Antibody Fv recognition of a HicA family toxin

An arginine projected from a helix of the target, a type II toxin-antitoxin system HicA family toxin from an Acidimicrobiaceae bacterium, and met a tyrosine ring and neighboring glutamates of the starting antibody Fv. All structures and binding effects described here were computed, and none was measured.

Target sequence: MVRPVSEFPALKANKVLRMLHRIGYRSVRQSGSHVRLEAEGRKPIVFSTHAGQEVPPRHLRDMLVEKAGLSDQEIDALL

Starting Fv: VH: QVQLQESGAEVMKPGASVKISCKATGYTFTKSYMEWMKQRPGGGLEYIGEILPAIGITYYNEKFKGKATFTADTSSNTAYMQLSSLTSEDSAVYYCARDYDDDQYWGQGTTLTVSS VL: DIELTQSPATLSVTPGDSVSLSCRASQSILRLLHWYQQKSHEPPRLLIKYANELMSGIPSRFSGSGSGTDFTLSINSVETEDFGMYFCGQVFQPDITFGGGTKLEIK

Predicted complex (target, then binder):
């Protein structure tokens, strides 16, 4: 899968958390504003939810492509 | 403008099944989740789950697994929730709702009455 | 399940009063809490997202605060259109849960 970083937006952290919930992630451990998210069949994600914080495009691509393993069709539906 | 139009009130007998529809207009139906909520008399709200119409991915609250089933028809921009094996505990108002770019929109509600 | 406890259950006020409604979570949910208003015979309406983000079209007399476990919805100078039910809901986990509600009624 070779979807370039330029095709990913920066998104607010809270919006990304909601996206990850919808593809099966749950919060399984919390330390301050950092949460460890896990989903059956997907790699774990450590995520920060500080107010106003954005997830940069490269990090979003890593989460959706490398960690979650989403197809291009699934990413198009989410974005 | 976003509108969610739910199907009309239903009166059903115990043991039956019912299918509630939610027709969406004013946004790209396939690009956002459709959520479903239950509100019993007395006002308590419960989240049932959601569907992503584009690819049919669903999430069900554990309490409603086996009770609720979601489908969507992208050609008619309509989401559906089927409730099976109805009991009096299923009597409630059921809402569909959609998050759109940090705004949330709710249908008008469908009243379901299950009585013998 | 994350429990949300709202208090008081009923709040009787005169238009022009300022009020605060409380929502307490059974565990930290960071700022992942929404506030909803529901008037009689209407669906709920989202007022505040993520503890303190006022939704478009909601009057500025509404505000939200809090993080972790304790959250507050404030209404500065209640208007007659504000009477109804108020719910909090958490989105920290995908199994969304709601509080039992606070009824804001005219004294």
């Amino acid at each position: 899968m070779v979807r370039p970083v330029s095709e990913f937006p920066a998104l607010k952290a809270n919006k990304v958390l909601r996206m990850l919930h919808r593809i099966g992630y749950r919060s399984v451990r919390q330390s301050g504003s950092h949460v460890r998210l896990e989903a059956e069949g997907r790699k774990p994600i450590v995520f920060s939810t500080h107010a106003g914080q954005e997830v940069p495009p490269r990090h979003l691509r890593d989460m959706l492509v490398e960690k979650a393993g989403l197809s291009d069709q699934e990413i198009d539906a989410l974005l | 403008q976003v509108q969610l139009q739910e199907s009309g009130a239903e009166v059903m007998k115990p043991g039956a099944s019912v299918k509630i529809s939610c027709k969406a207009t004013g946004y790209t139906f396939t690009k956002s989740y459709m959520e479903w909520m239950k509100q019993r008399p007395g006002g308590g709200l419960e989240y049932i789950g959601e569907i992503l119409p584009a690819i049919g991915i669903t999430y069900y609250n554990e309490k409603f697994k086996g009770k609720a089933t979601f489908t969507a028809d992208t050609s008619s921009n309509t989401a559906y929730m089927q409730l099976s094996s109805l009991t009096s505990e299923d009597s409630a108002v059921y809402y569909c709702a959609r998050d759109y770019d940090d705004d949330q929109y709710w249908g008008q509600g469908t009243t379901l009455t299950v009585s013998s | 399940d994350i429990e949300l406890t709202q208090s008081p259950a009923t709040l009787s006020v005169t238009p022009g009063d300022s009020v605060s409604l409380s929502c307490r979570a059974s565990q930290s949910i960071l700022r992942l809490l929404h506030w909803y208003q529901q008037k009689s015979h209407e669906p709920p309406r989202l007022l505040i997202k993520y503890a303190n983000e006022l939704m478009s079209g909601i009057p500025s007399r509404f505000s939200g605060s809090g993080s972790g476990t304790d959250f507050t919805l404030s209404i500065n100078s209640v208007e007659t259109e504000d009477f109804g039910m108020y719910f909090c809901g958490q989105v920290f986990q995908p199994d969304i849960t709601f509080g039992g509600g606070t009824k804001l009624e005219i004294k």

The prefixes H: and L: mark the binder's heavy and light chains, target residues carry no prefix, and numbering is sequential along each chain. The arginine was R22, and its partners were H:Y33, H:E35 and H:E50. The heavy chain also reached R18 and the helix spanning Q73 to L78, while the light chain lay over N14, L17, H21 and the strand around S27.

The first design carried H:Y100→H in CDR-H3, where the tyrosine had no steady contact with the target. Owing to this replacement, the modelled complex strengthened, and the design became the current lead. The histidine found no steady partner either, and the salt bridge from H:D99 to R18 disappeared, so the contacts did not explain the gain.

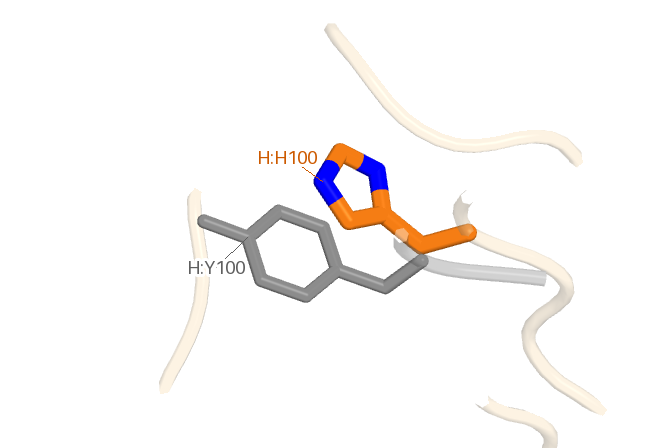
H:Y100→H is shown with no target residue near enough to draw; in close-ups the old side chain is gray, the new one orange and target residues blue. Throughout, dashed lines are the polar contacts of just the one model drawn; the description keeps to bonds found in a majority of the models.

L:F92→K replaced a CDR-L3 ring that rested on S27 and V35, while its backbone hydrogen-bonded to H21 and S27. Taken on its own, the replacement appeared to disfavor predicted binding and was dropped. Lysine kept the backbone bonds and added a hydrogen bond to Q30, and H:D99 regained R18, but these probably did not repay the lost aromatic packing against the strand.

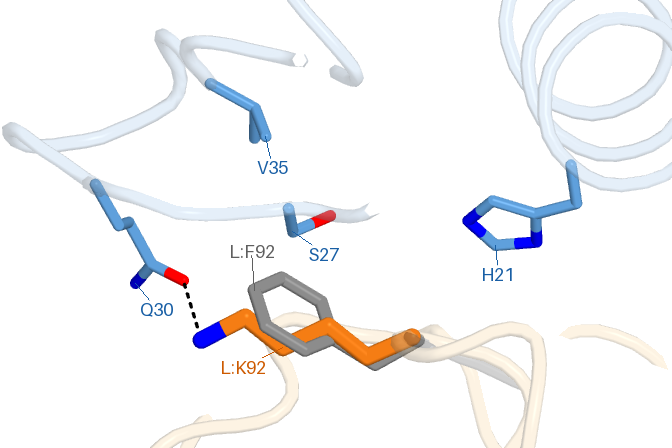
L:F92→K is shown with target H21, S27, Q30 and V35.

H:Y33→G + H:L52→V + H:I55→R altered CDR-H1 and CDR-H2. The tyrosine had lain against R22 and L78, the leucine against A77, and the isoleucine against Q73, E74 and A77. Were the binder to take on all three, the predicted result would be a large loss of binding, so the current lead stood. No reliable bound arrangement emerged. Stripping nonpolar surface from the helix contacts was a plausible cause, though this design could not apportion the blame.

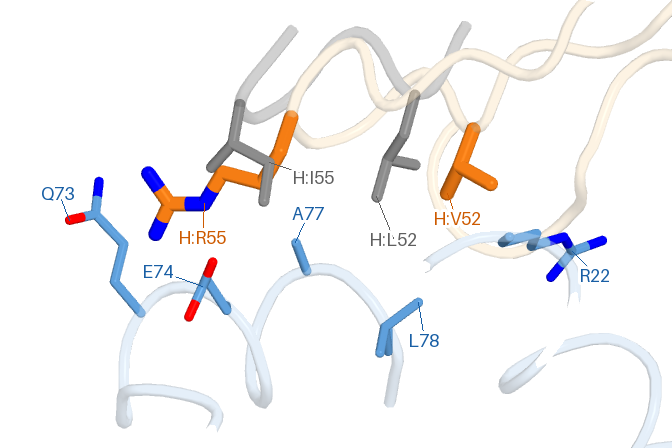
H:I55→R and H:L52→V are shown with target R22, Q73, E74, A77 and L78.

L:P94→T changed a CDR-L3 proline that sat against H21 and R26. Taken alone, the variant was predicted to bind less tightly than the current lead and was set aside. Threonine hydrogen-bonded to the H21 backbone, and light-chain packing on R18 grew, but H:E50 lost R18, H:I55 lost A77 and L:S28 lost Q30. The new bond apparently did not offset these losses and that of the proline's packing.

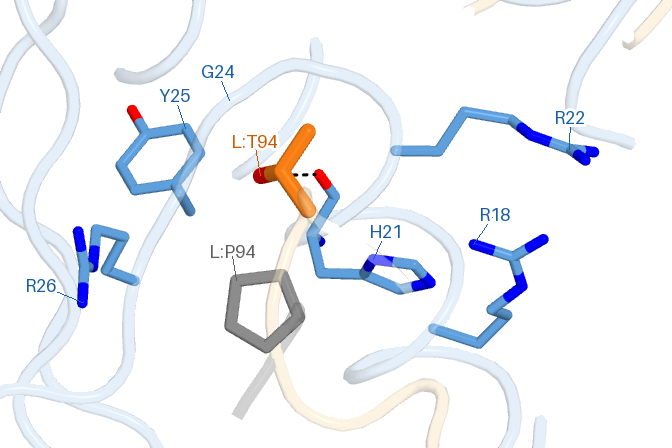
L:P94→T is shown with target R18, H21, R22 and R26.

H:D101→P removed a CDR-H3 carboxylate that formed a salt bridge with K15. Owing to this replacement, the computed complex weakened greatly, and the aspartate stayed. Proline still touched K15 but could not balance its charge, and its rigid backbone may also have strained the loop.

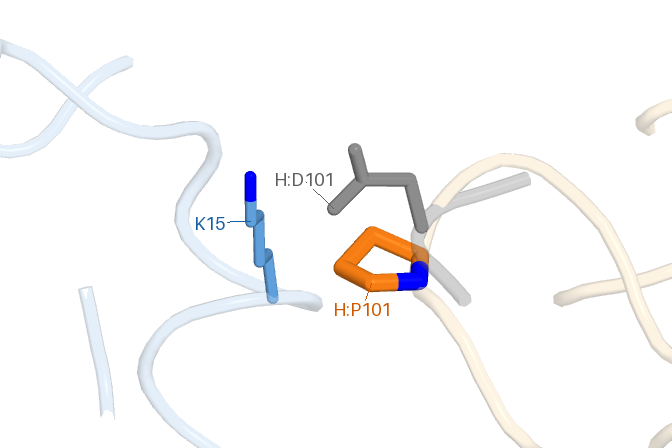
H:D101→P is shown with target K15.

H:Y33→E put an acid in place of the CDR-H1 ring that contacted R22 and L78. On its own, it appeared to disfavor predicted binding strongly and was rejected. The binder could no longer be placed on the target with confidence. Glutamate can pair with arginine, but R22 already had acidic partners, and this position probably needed a broad surface to cover both arginine and leucine.

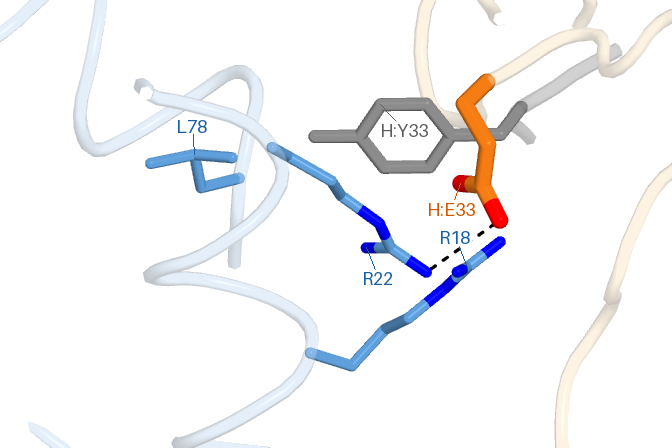
H:Y33→E is shown with target R18, R22 and L78.

L:P94→Q again replaced the proline beside H21 and R26. Were the binder to adopt it, the expected result would be improved binding, and this design became the current lead. Glutamine lay along R22 and hydrogen-bonded to its backbone, probably helped by a longer reach than threonine's. The binder shifted as well, bringing H:Y33 onto A77, H:L52 onto E74 and H:A54 onto Q73, while giving up the same H:E50, H:I55 and L:S28 contacts as with threonine. Some of the gain may have come from this reseating.

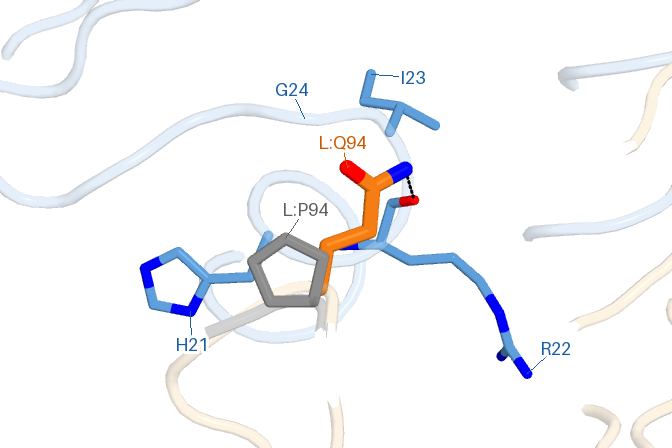
L:P94→Q is shown with target H21, R22, I23 and G24, the old binder laid onto the new pose.

L:V91→I enlarged a CDR-L3 valine that leaned on R18. Taken alone, the variant was expected to hold the target less tightly than the current lead, and valine was retained. Isoleucine touched the same arginine, so the contacts offered no explanation, although space there may have been tight.

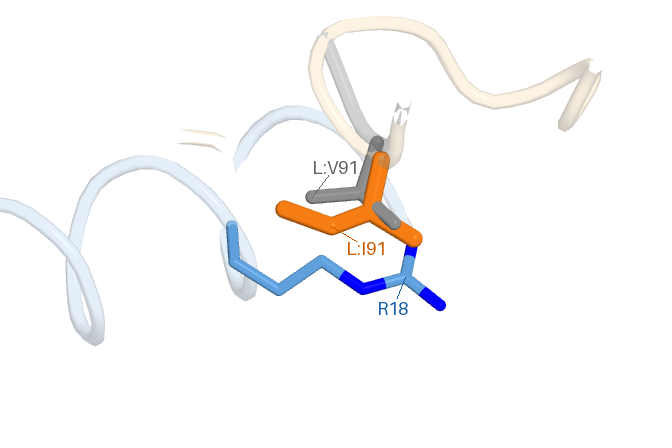
L:V91→I is shown with target R18.

In H:S32→G + L:L32→Q + L:M55→E, the CDR-H1 serine had grazed A77, the CDR-L1 leucine had rested on L17 and R18, and the CDR-L2 methionine had lacked a steady partner. Owing to the combination, the modelled complex strengthened, and all three entered the current lead. Glycine made a backbone-to-backbone hydrogen bond with A77. Glutamine bonded to N14, including its backbone, while still touching L17, and glutamate made no lasting contact. Elsewhere, hydrogen bonds from H:K31 to D76 and L:S28 to Q30 returned, and H:L52 moved from E74 to L78. The added hydrogen bonding probably helped, but no single replacement could be credited.

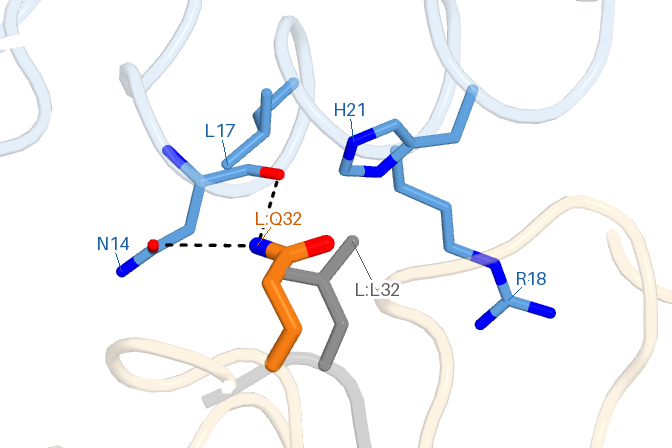
L:L32→Q is shown with target N14, L17, R18 and H21.

L:R31→Y exchanged a CDR-L1 arginine that touched A51 in a target loop. Taken on its own, it appeared neutral for predicted binding and was not carried forward. Tyrosine touched A51 too, suggesting that this contact did not depend on charge.

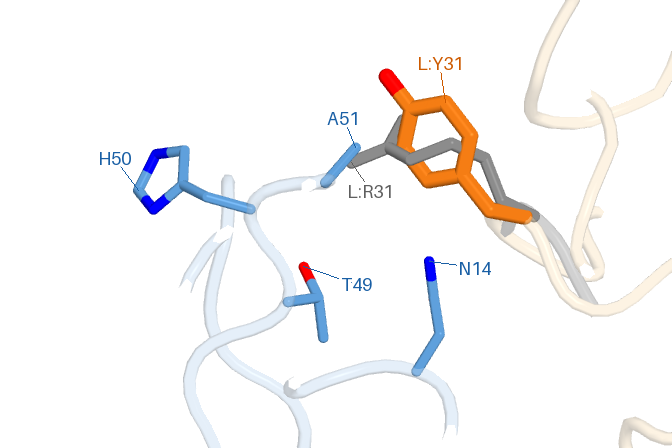
L:R31→Y is shown with target N14, T49, H50 and A51.

H:Y33→F + H:I57→M + L:Q94→F changed the tyrosine on R22 and L78, a CDR-H2 isoleucine on E74, and the glutamine bonded to R22. Were the binder to take these on, the computed result would be a loss of binding, so none was kept. H:F33 preserved the ring's contacts, but H:M57 only brushed R22 and I23, L:F94 settled on H21 and R26, and H:L52 left L78. Losing the R22 backbone bond and the CDR-H2 packing was the likely cost, though the effects were not separated.

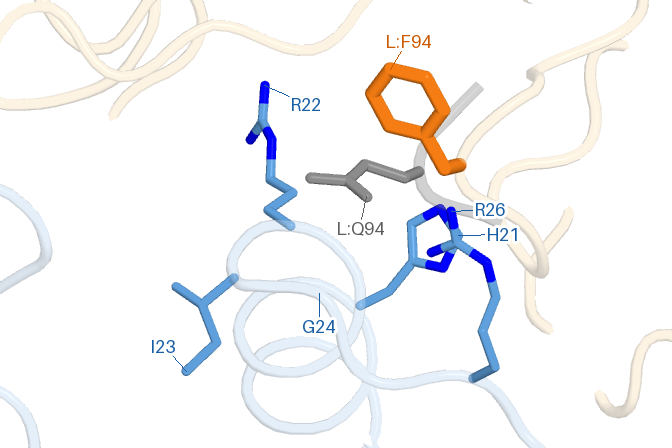
L:Q94→F is shown with target H21, R22, I23, G24 and R26.

H:I55→S + L:H34→Y + L:Q94→S involved the isoleucine on Q73 and E74, a CDR-L1 histidine without steady contact, and the glutamine on R22. Taken as a whole, the variant was predicted to bind far less tightly than the current lead and was discarded. H:S55 lost hold of the helix, L:Y34 scarcely reached R18, and L:S94 bonded to the H21 backbone, as threonine had. Although H:H100 gained contact with L78, both serines were probably too short for their positions.

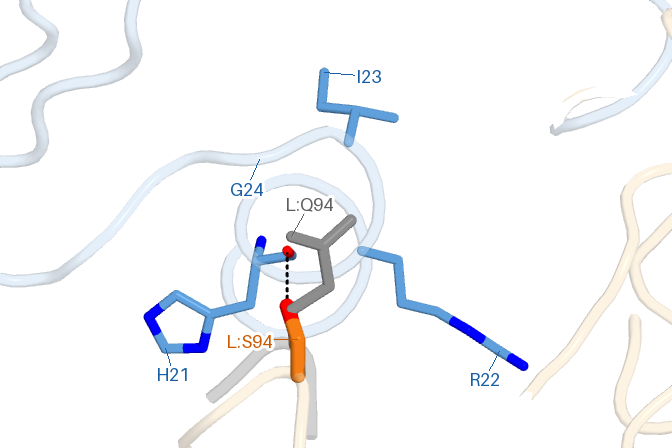
L:Q94→S is shown with target H21, R22, I23 and G24.

L:Q32→F replaced the glutamine that hydrogen-bonded to N14 and touched L17. Owing to this replacement, the predicted complex weakened, and glutamine remained. The ring lay against N14, L17 and R18 but made no hydrogen bonds, which suggested that N14 was better served by a polar partner than by added bulk.

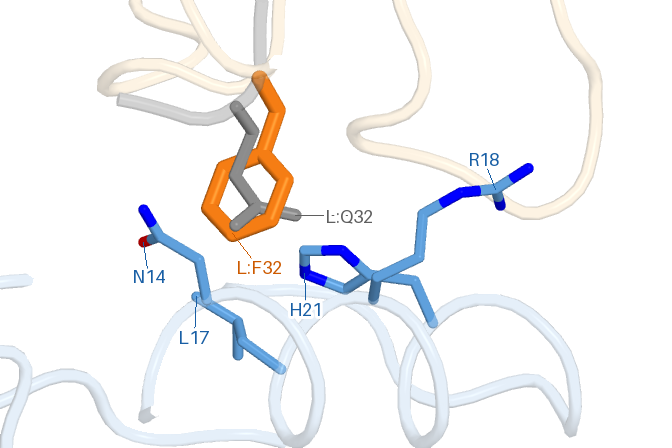
L:Q32→F is shown with target N14, L17, R18 and H21.

L:F92→W enlarged the ring that now rested on H21 and S27, at a position whose backbone bonded to H21. By itself, the replacement appeared to leave computed binding about the same, and the current lead stood. Tryptophan extended the packing to Q30 and lost the backbone bond, while L:V91 and L:Q93 gained backbone bonds and H:E35 lost its salt bridge to R18. Gains and losses seemingly cancelled.

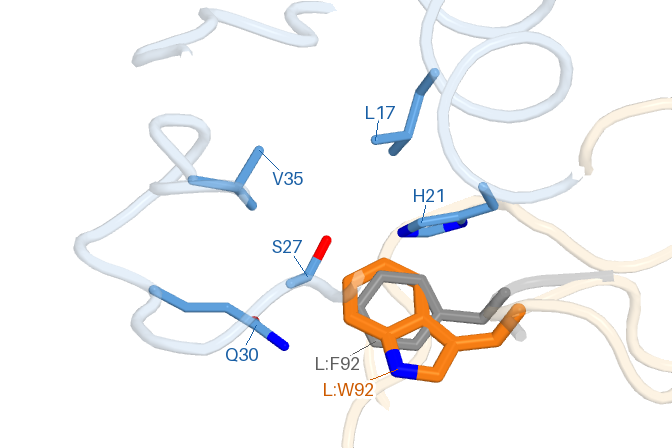
L:F92→W is shown with target L17, H21, S27, Q30 and V35.

H:K31→I + H:D99→W + H:D101→W replaced a CDR-H1 lysine bonded to the D76 backbone and the CDR-H3 aspartates paired with R22 and K15, respectively. Were the binder to accept all three, the predicted result would be a severe loss of binding, and they were dropped. No dependable complex was obtained. Bulky rings probably suited the basic helix poorly, consistent with the earlier removal of H:D101 alone.

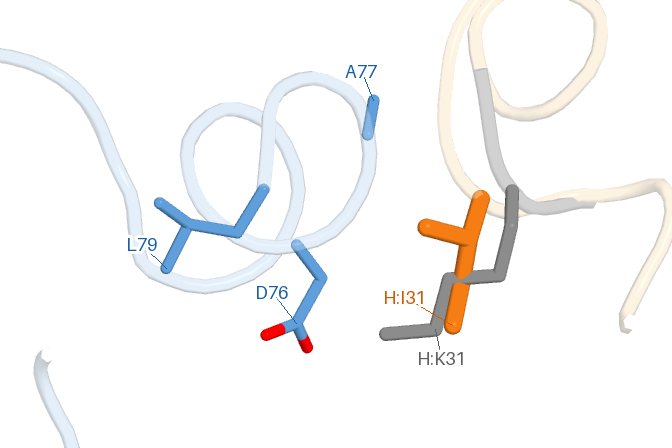
H:K31→I is shown with target D76, A77 and L79.

H:Y33→A + H:D101→N + L:R31→Q changed the residues touching R22 and L78, K15, and A51, respectively. Taken together, they gave a variant expected to bind far less tightly than the current lead, which was kept. Alanine reached R22 but not L78, asparagine lost K15, and glutamine only skimmed T49. H:E50 regained R18, but CDR-H2 packing rearranged and L:Q32 lost its bond to the N14 backbone. Earlier single replacements pointed to the missing ring and charge as the likelier causes.

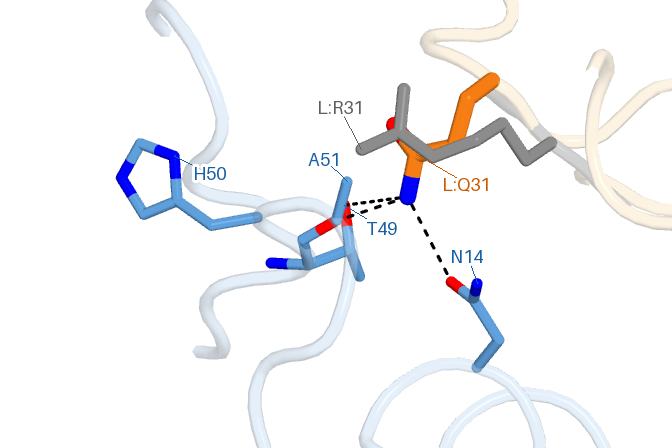
L:R31→Q is shown with target N14, T49, H50 and A51.

H:H100→F changed the CDR-H3 histidine, which by now lightly brushed A77, L78 and L79. With this replacement, the modelled complex stayed about as strong as before, and histidine was retained. Phenylalanine settled against L79 and H:K31 bonded to that residue's backbone, but the lost salt bridge from H:E35 to R18 may have offset these gains.

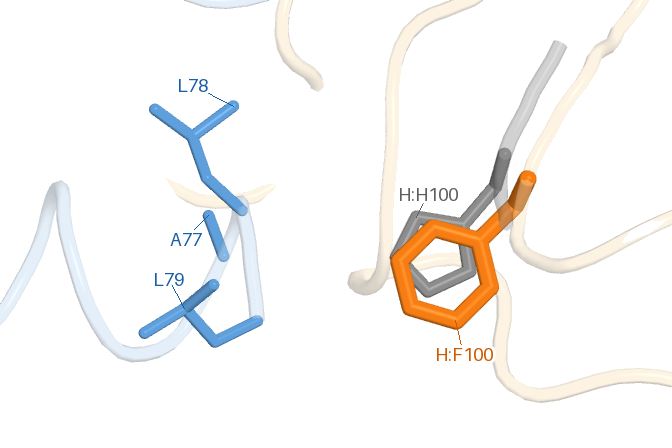
H:H100→F is shown with target A77, L78 and L79.

The best design overall carried H:S32→G + H:Y100→H + L:L32→Q + L:M55→E + L:P94→Q. It was predicted to bind far better than the starting Fv, through a confidently modelled interface.

Final Fv: VH: QVQLQESGAEVMKPGASVKISCKATGYTFTKGYMEWMKQRPGGGLEYIGEILPAIGITYYNEKFKGKATFTADTSSNTAYMQLSSLTSEDSAVYYCARDHDDDQYWGQGTTLTVSS VL: DIELTQSPATLSVTPGDSVSLSCRASQSILRQLHWYQQKSHEPPRLLIKYANELESGIPSRFSGSGSGTDFTLSINSVETEDFGMYFCGQVFQQDITFGGGTKLEIK

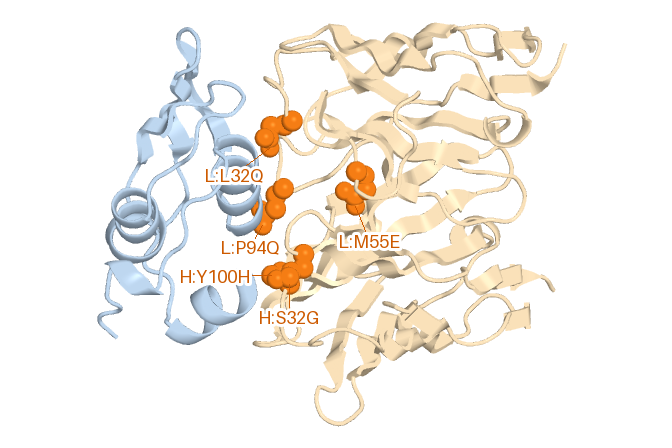
The whole final complex is shown with the target pale blue, the binder pale orange and the side chains that differ from the start as orange spheres.

The predictions favored a binder that met the target's basic helix with acids: H:E35, H:E50 and H:D99 around R18 and R22, and H:D101 at K15. They favored an aromatic ring at H:33 across R22 and L78, and another at L:92 over H21 and S27. Glutamine suited L:94, where it reached the R22 backbone, and L:32, where it paired with N14. Nonpolar side chains at H:52, H:55 and H:57 and glycine at H:32 lined the helix from Q73 to L78, although these were tested only in combinations. L:31 and H:100 tolerated tyrosine and phenylalanine, respectively, without clear benefit. The predictions disfavored removing either ring, neutralizing H:D101, enlarging L:V91, placing phenylalanine at L:32, or using a short polar side chain at L:94.